Biochemist: How can a minibinder grip a site where greasy strands are bordered by loops full of polar and positively charged groups? The target is an interleukin-18-like protein from Elasmobranchii.

Target sequence: MIKNIYGEVLIAHRDGNAGPVPIFDHRTFAEQTGNDSTNFNLVLYRTQLLKRMPRGIPIVFQIKVAGSDYHMYCTEEGDRKVVKFKEGSAPKNVEDNMKNIIFYQQTFDNTYSQFESAWALGWFLCTEVANRSHILGLKKVEKNQDEMIAVGLENVQ

Starting binder: HRRRVRVVVEVPDLEDYQLFQSRLQQTLAAYRREGLLKSREDSNYVQYAAYVVWQLVEDGELPPGRYSATIEKGDDDEFDVTLRRVN

Computed backbone of the complex, before any changes:
């Protein structure tokens, strides 16, 4: 499971016929362990540039929701950088034009990690306020650490 | 100019992210208890060493096991990684 600094769980949330969107929401302990929309599968990505530009561990986020496979990717909507899900499994051998699905896992502190977009260097997965809820977004970090980019990784048993 | 970090990592014969992450966190916790991680960059070097060994094992270039990794930052943000298998 993936949690933010508020203890909210990342959810691949379906709203009607649209594909899932990444939101943060509060879940009880039982809900956290029994729900496939929170069961993200992180996959280590192999790189040919292993000895150069080691920004972090290259990761792809995958999840199966209601029987369909999805993977996380970055894109632009207007002049905003956003995070979405794309249907299908991520390819294991990714060309340079597939950087939008790659995130570099780095240490945030002793408890949390941070994930830098390989597509938009200097931009990190973050908790973003949207209306009355929290969503997963991207934020450019221009100064010291920002708590909104902290992401906790917890195993599901 | 050169920063040298030496870490011992263990890469199991199971090749999934959850086992990799679990082993990595155990190594980081042990190094924290020994006062060997002075900054988050030290933690990132430990993570990178584990990833390098993982990819080499996944590629079939190394057997699974414990490795001593020496990481030196070279020019152009390139890292020189030297590996030695340990018991």
């Amino acid at each position: 499971m993936i949690k933010n600094i508020y203890g909210e769980v990342l959810i691949a949330h379906r709203d009607g016929n649209a594909g899932p969107v990444p939101i943060f929401d509060h879940r009880t302990f039982a809900e956290q362990t029994g729900n496939d929309s929170t069961n993200f599968n992180l996959v280590l990505y192999r790189t040919q540039l292993l000895k150069r530009m080691p920004r972090g561990i290259p990761i792809v986020f995958q999840i199966k929701v209601a029987g369909s496979d999805y993977h996380m990717y970055c894109t632009e909507e207007g002049d905003r950088k956003v995070v979405k899900f794309k249907e299908g499994s991520a390819p294991k051998n990714v060309e340079d034009n597939m950087k939008n699905i790659i995130f570099y896992q780095q240490t945030f502190d002793n408890t949390y990690s941070q994930f830098e977009s390989a597509w938009a260097l200097g931009w990190f997965l973050c908790t973003e306020v949207a209306n009355r809820s929290h969503i997963l977004g991207l934020k450019k970090v221009e100064k010291n650490q920002d708590e909104m980019i902290a992401v906790g990784l917890e195993n599901v048993q | 100019h050169r920063r040298r970090v030496r870490v011992v990592v263990e890469v199991p014969d199971l090749e999934d992210y959850q086992l990799f992450q679990s082993r990595l966190q155990q190594t980081l916790a042990a190094y924290r208890r020994e006062g060997l991680l002075k900054s988050r960059e030290d933690s990132n070097y430990v993570q990178y060493a584990a990833y390098v060994v993982w990819q080499l094992v996944e590629d079939g270039e190394l057997p699974p096991g414990r490795y001593s990794a020496t990481i030196e930052k070279g020019d152009d943000d390139e890292f020189d990684v030297t590996l030695r298998r340990v018991n």

Structural biologist: It has to cover the grease while satisfying the polar rim. Initially, binder Tyr17 and Phe20 lie against target Leu44 and nearby hydrophobic residues, while binder Asn44 and Tyr51 hydrogen-bond to target Thr107 and the target's Tyr45 backbone, respectively. All structures and binding effects here are computed, not measured.

Biochemist: Could F20L+S43Y weaken the interaction?

Structural biologist: Yes, it is predicted to. Binder Phe20 originally covers target Leu44 and Ile57, and binder Ser43 touches target Thr107. The variant has no reliable pose, so lost aromatic coverage is only a possible cause. The starting design remains the baseline.

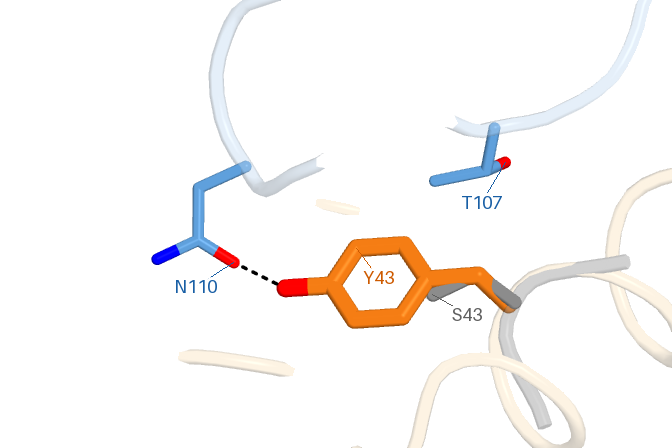
S43Y beside target Thr107 and Asn110, with the old side chain gray, the new one orange and target residues blue. Each close-up shows one of several predicted models, with close polar atoms joined by dashes; some don't hold up in repeat predictions, and the text doesn't count them.

Biochemist: Tell me whether L24Y+S43Y improves affinity.

Structural biologist: Yes, predicted affinity improves greatly. Binder Leu24 only grazes target Ile57, whereas Tyr24 rests against it; binder Tyr43 keeps serine's contact with target Thr107. Binder Arg40 also gains a hydrogen bond to that threonine's backbone, though binder Gln47 loses its bond to the residue. The larger rings may fill the interface better, but neither earns sole credit. Both enter the baseline.

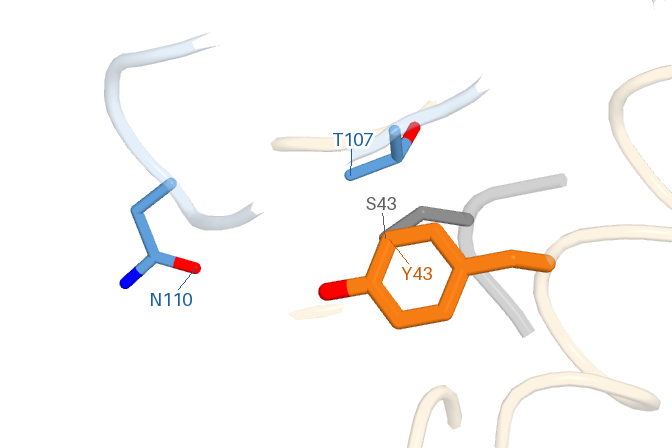
S43Y with target Thr107 and Asn110.

Biochemist: Assume H1G is introduced. Is binding predicted to drop?

Structural biologist: No, it is predicted to rise, and Gly1 is kept. Neither residue at this binder terminus steadily touches the target, and binder Glu58 loses contact with target Arg46, so the contacts don't explain the gain.

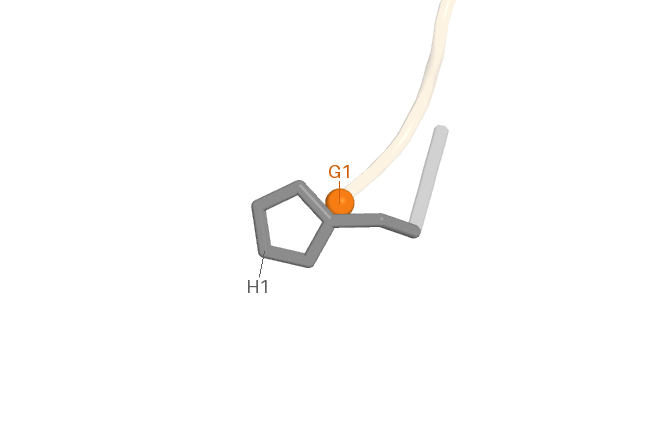
H1G, with no target residue near enough to draw.

Biochemist: Does E15G+S68T improve complementarity?

Structural biologist: No, modelled binding worsens, so the baseline stands. Neither position holds a target contact before or after, although binder Tyr17 loses touch with target Leu153. Glycine might loosen the binder loop preceding the first helix.

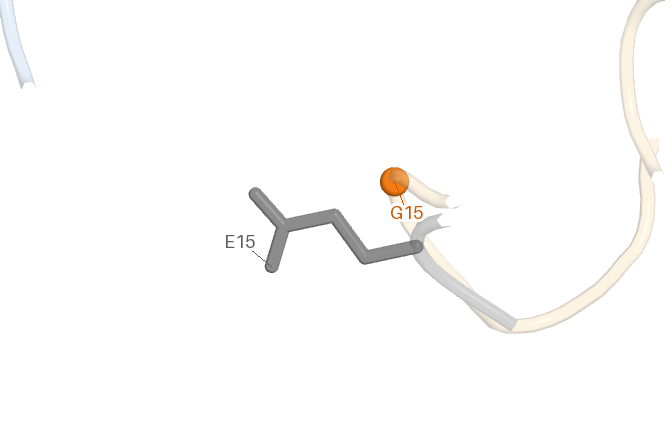
E15G, with no target residue within drawing range.

Biochemist: Could R23N+S68T+E78F weaken the interaction?

Structural biologist: Unlikely; it is expected to strengthen it. In the binder's third strand, Glu78 lies against target Arg52, whereas Phe78 meets target Lys51, perhaps suiting lysine's hydrocarbon stem. Binder positions 23 and 68 make no steady contact either way. Elsewhere, binder Arg40 gains a hydrogen bond to the backbone of target Phe108 and binder Tyr43 reaches target Asn110, while losses include binder Tyr24's contact with target Ile57. The three substitutions join the baseline with their contributions unresolved.

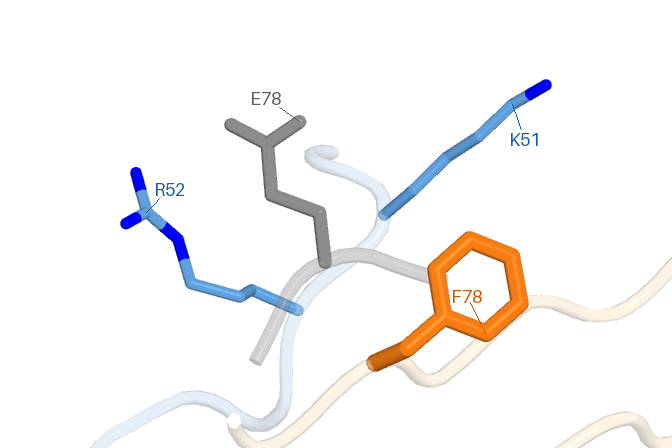
E78F near target Lys51 and Arg52, with the old binder laid onto the new pose.

Biochemist: Does N44H+Y51D improve affinity?

Structural biologist: No, predicted affinity drops sharply, and the pair is discarded. In the binder's second helix, Asn44 hydrogen-bonds to both backbone and side chain of target Thr107. Binder Tyr51 nestles among target Leu44, Leu49, Ile57 and Pro58. The variant cannot be placed confidently, but aspartate's charge probably suits that greasy patch poorly, and histidine may not reproduce asparagine's bonding geometry.

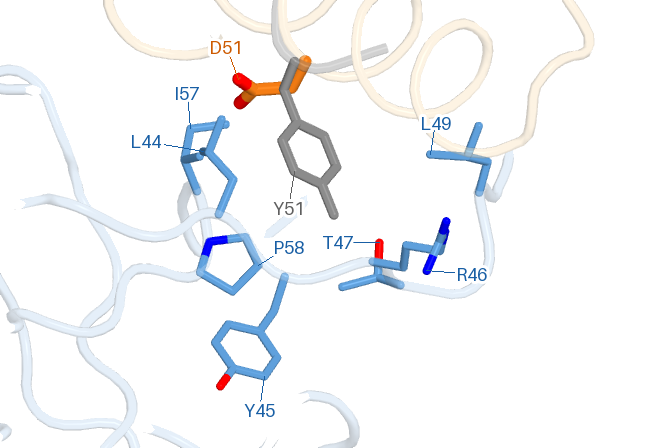
Y51D laid onto the earlier pose, with target Leu44, Tyr45, Thr47, Leu49, Ile57 and Pro58.

Biochemist: Suppose the next step is Y17K+F20Y+R40P. Is binding predicted to drop?

Structural biologist: Yes, steeply, so the baseline holds. Binder Tyr17 covers target Leu42, Leu44, Ile59 and Val156 and hydrogen-bonds to target Gln105; lysine keeps none of this. Binder Tyr20 only brushes target Ile57, and binder Pro40 lacks arginine's bond to the target's Phe108 backbone. Proline may also distort the helix, so all three are suspects.

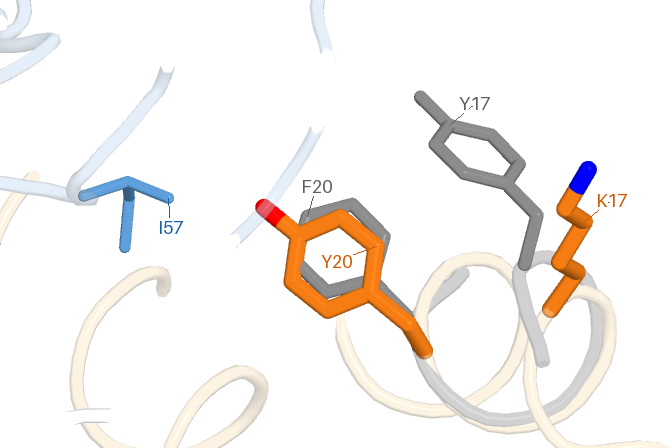
Y17K+F20Y with target Ile57, the old binder laid onto the new pose.

Biochemist: Does Y43K+Q55S make the surfaces fit better?

Structural biologist: No, computed binding is much worse, and neither is kept. Binder Tyr43 rests on target Thr107 and Asn110, while binder Gln55 touches target Arg46 and Leu49 and bonds to the target's Thr47 backbone. No trustworthy pose emerges; plausibly, lysine lacks the ring's broad face and serine lacks glutamine's reach.

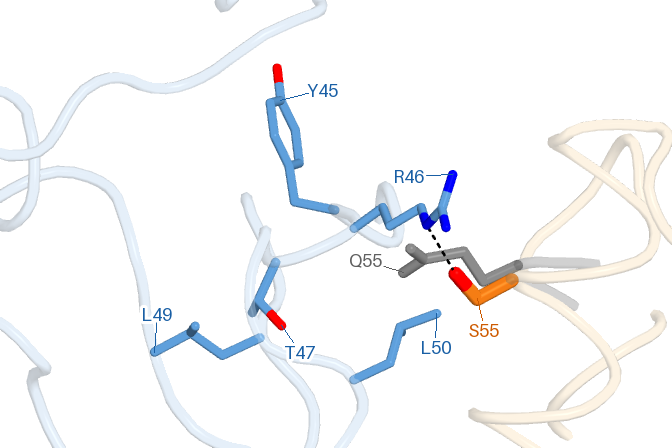
Q55S with target Tyr45, Arg46, Thr47, Leu49 and Leu50.

Biochemist: Could Q55E+E58Q+D76H weaken binding?

Structural biologist: Yes, the prediction is far weaker binding with no dependable pose, so the baseline stays. Binder Glu58 forms a salt bridge with target Arg46, which neutral glutamine cannot do. Glutamate at binder position 55 would lack the amide's hydrogen-bond donor. Either could matter, and binder Asp76, though without steady contacts, cannot be excluded.

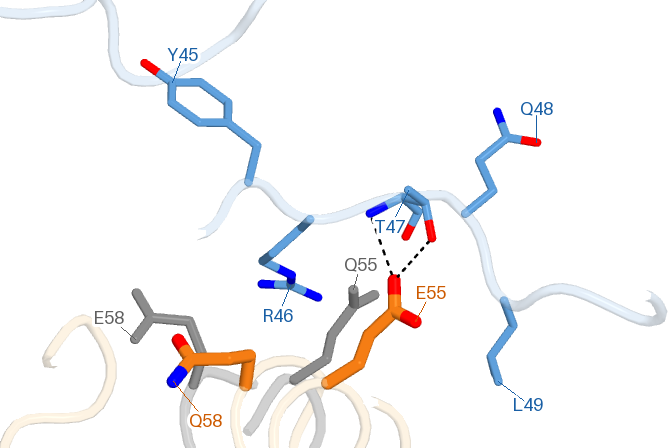
Q55E+E58Q with target Tyr45 through Leu49.

Biochemist: Tell me whether Y45M improves affinity.

Structural biologist: No, predicted affinity falls a long way, so the tyrosine stays. Binder Tyr45 presses against target Met53, which the replacement scarcely reaches. Binder Phe79 also loses its packing and backbone hydrogen bond with target Arg52. The ring may therefore help hold this target loop against the binder's strand.

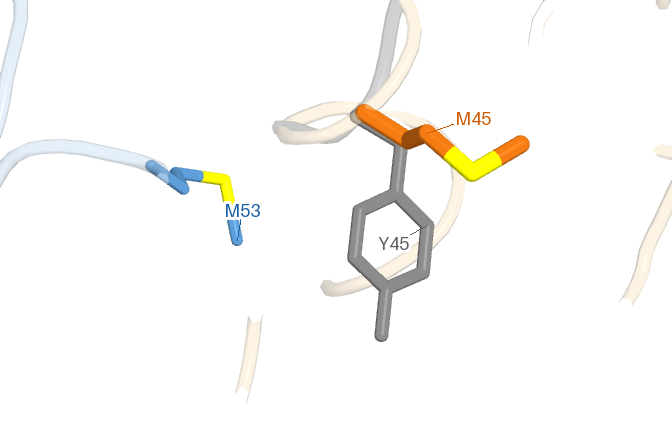
Y45M beside target Met53.

Biochemist: Assume Q55G+E58D+F79Y is introduced. Does predicted binding drop?

Structural biologist: Yes, it drops, leaving the baseline unchanged. Binder Gly55 loses glutamine's bond to the target's Thr47 backbone. Binder Asp58 retains the salt bridge to target Arg46, but not the packing or backbone bond. Binder Tyr79 still engages target Lys51 and Met53 but releases Arg52. Conserving the charge pair apparently does not offset these combined losses.

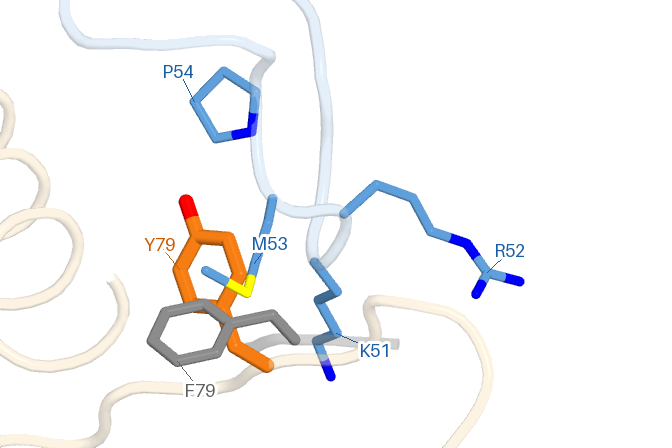
F79Y with target Lys51, Arg52, Met53 and Pro54.

Biochemist: Does Y17F+N44L+E58W improve complementarity?

Structural biologist: No, modelled binding worsens greatly, and the step is rejected. These substitutions remove the binder groups that hydrogen-bond to target Gln105 and Thr107 and pair with target Arg46. The new contacts are uncertain, but extra hydrophobic surface seems a poor exchange for those polar partners.

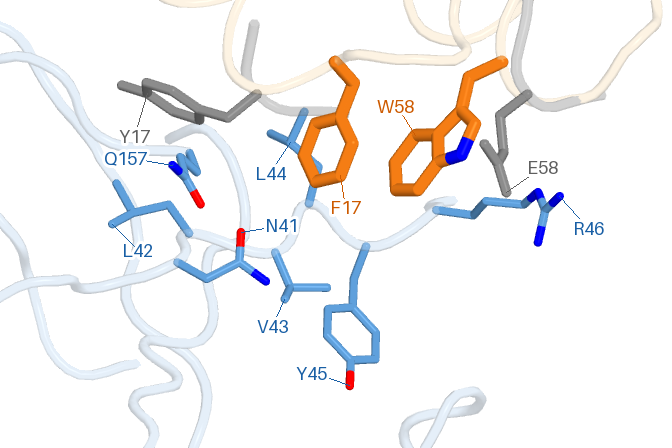
Y17F+E58W laid onto the earlier pose, with target Asn41 through Arg46 and Gln157.

Biochemist: Could Y43Q+D76E weaken the interaction?

Structural biologist: Yes, it is expected to weaken it severely, and neither is adopted. There is no convincing pose to inspect. Binder Asp76 has no lasting contact to lose, so I suspect the removal of binder Tyr43's ring from target Thr107 and Asn110. That fits the lysine variant too, although neither step isolates this position.

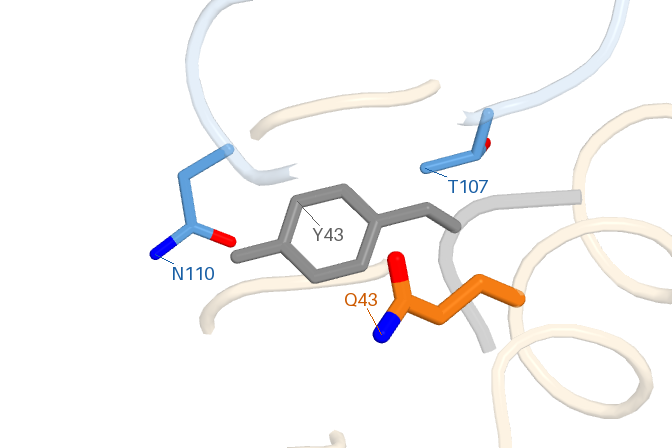
Y43Q with target Thr107 and Asn110.

Biochemist: Does D16M raise affinity?

Structural biologist: No, computed affinity plunges, so aspartate remains. Binder Asp16 only skims target Leu44, and the variant has no reliable placement, so contacts don't explain this. Aspartate might stabilize the start of the binder's first helix.

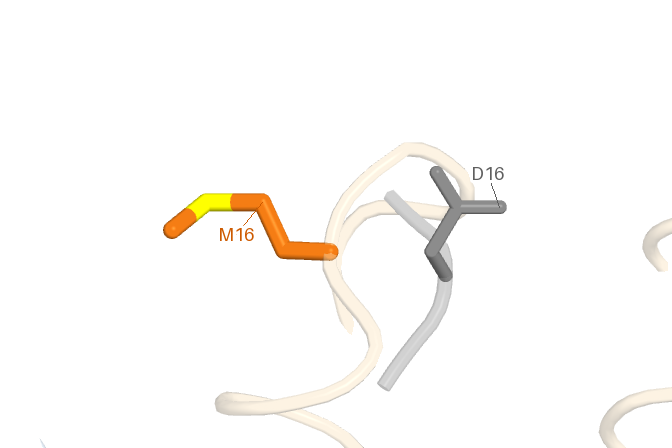
D16M, with no target residue close enough to show.

Biochemist: Suppose Y51T is introduced. Is binding predicted to drop?

Structural biologist: Yes, heavily, and it is not kept. Besides its hydrophobic contacts, binder Tyr51 hydrogen-bonds to the backbones of target Tyr45 and Thr47 and to the latter's side chain. The variant's pose is unresolved, but threonine, like aspartate earlier, is probably too short for both jobs.

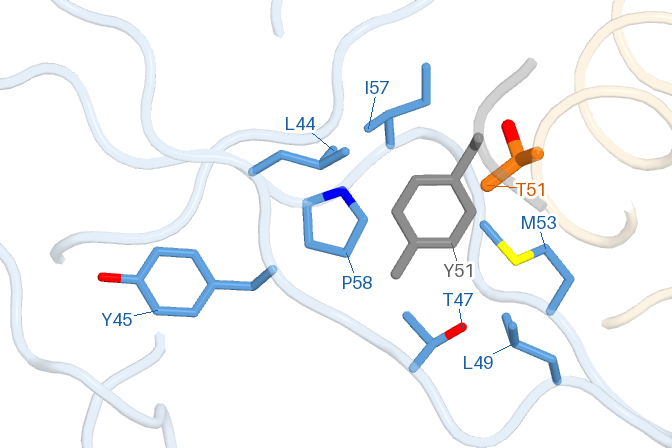
Y51T with target Leu44, Tyr45, Thr47, Leu49, Met53, Ile57 and Pro58.

Biochemist: Which design comes out best?

Structural biologist: The one carrying H1G+R23N+L24Y+S43Y+S68T+E78F, predicted to bind far better than the start, with a confidently modelled interface.

Its sequence: GRRRVRVVVEVPDLEDYQLFQSNYQQTLAAYRREGLLKSREDYNYVQYAAYVVWQLVEDGELPPGRYTATIEKGDDDFFDVTLRRVN

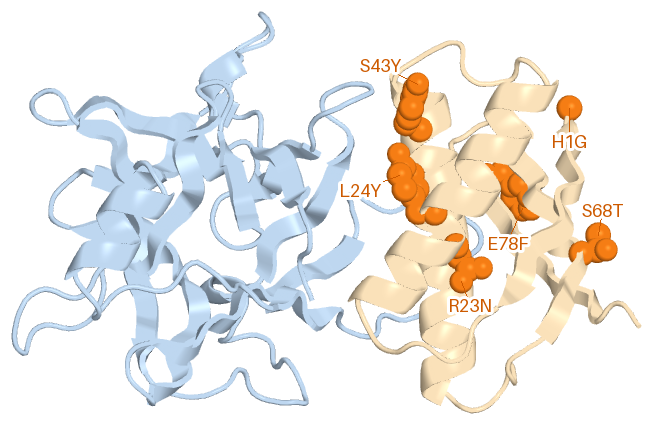
The whole final complex, with the target pale blue, the binder pale orange and side chains that differ from the start as orange spheres.

Biochemist: What does this target want from a binder?

Structural biologist: The predictions favor aromatic coverage edged with well-placed polar groups. Single substitutions support binder Tyr51 in the patch around target Ile57 and binder Tyr45 against target Met53, along with binder Asp16 and Gly1 for unclear reasons.

Grouped substitutions suggest, less firmly, keeping binder Tyr17 and Phe20 over the hydrophobic strands, and binder Arg40, Tyr43 and the Asn44 amide around target Thr107. Near target Arg46, the favored binder has an amide at 55 and glutamate at 58, while its Phe78 and Phe79 line the target loop at Lys51, the latter pairing backbone to backbone. The predictions argue against shrinking the contacting rings, shortening side chains that reach the target's backbone, or trading polar partners for grease.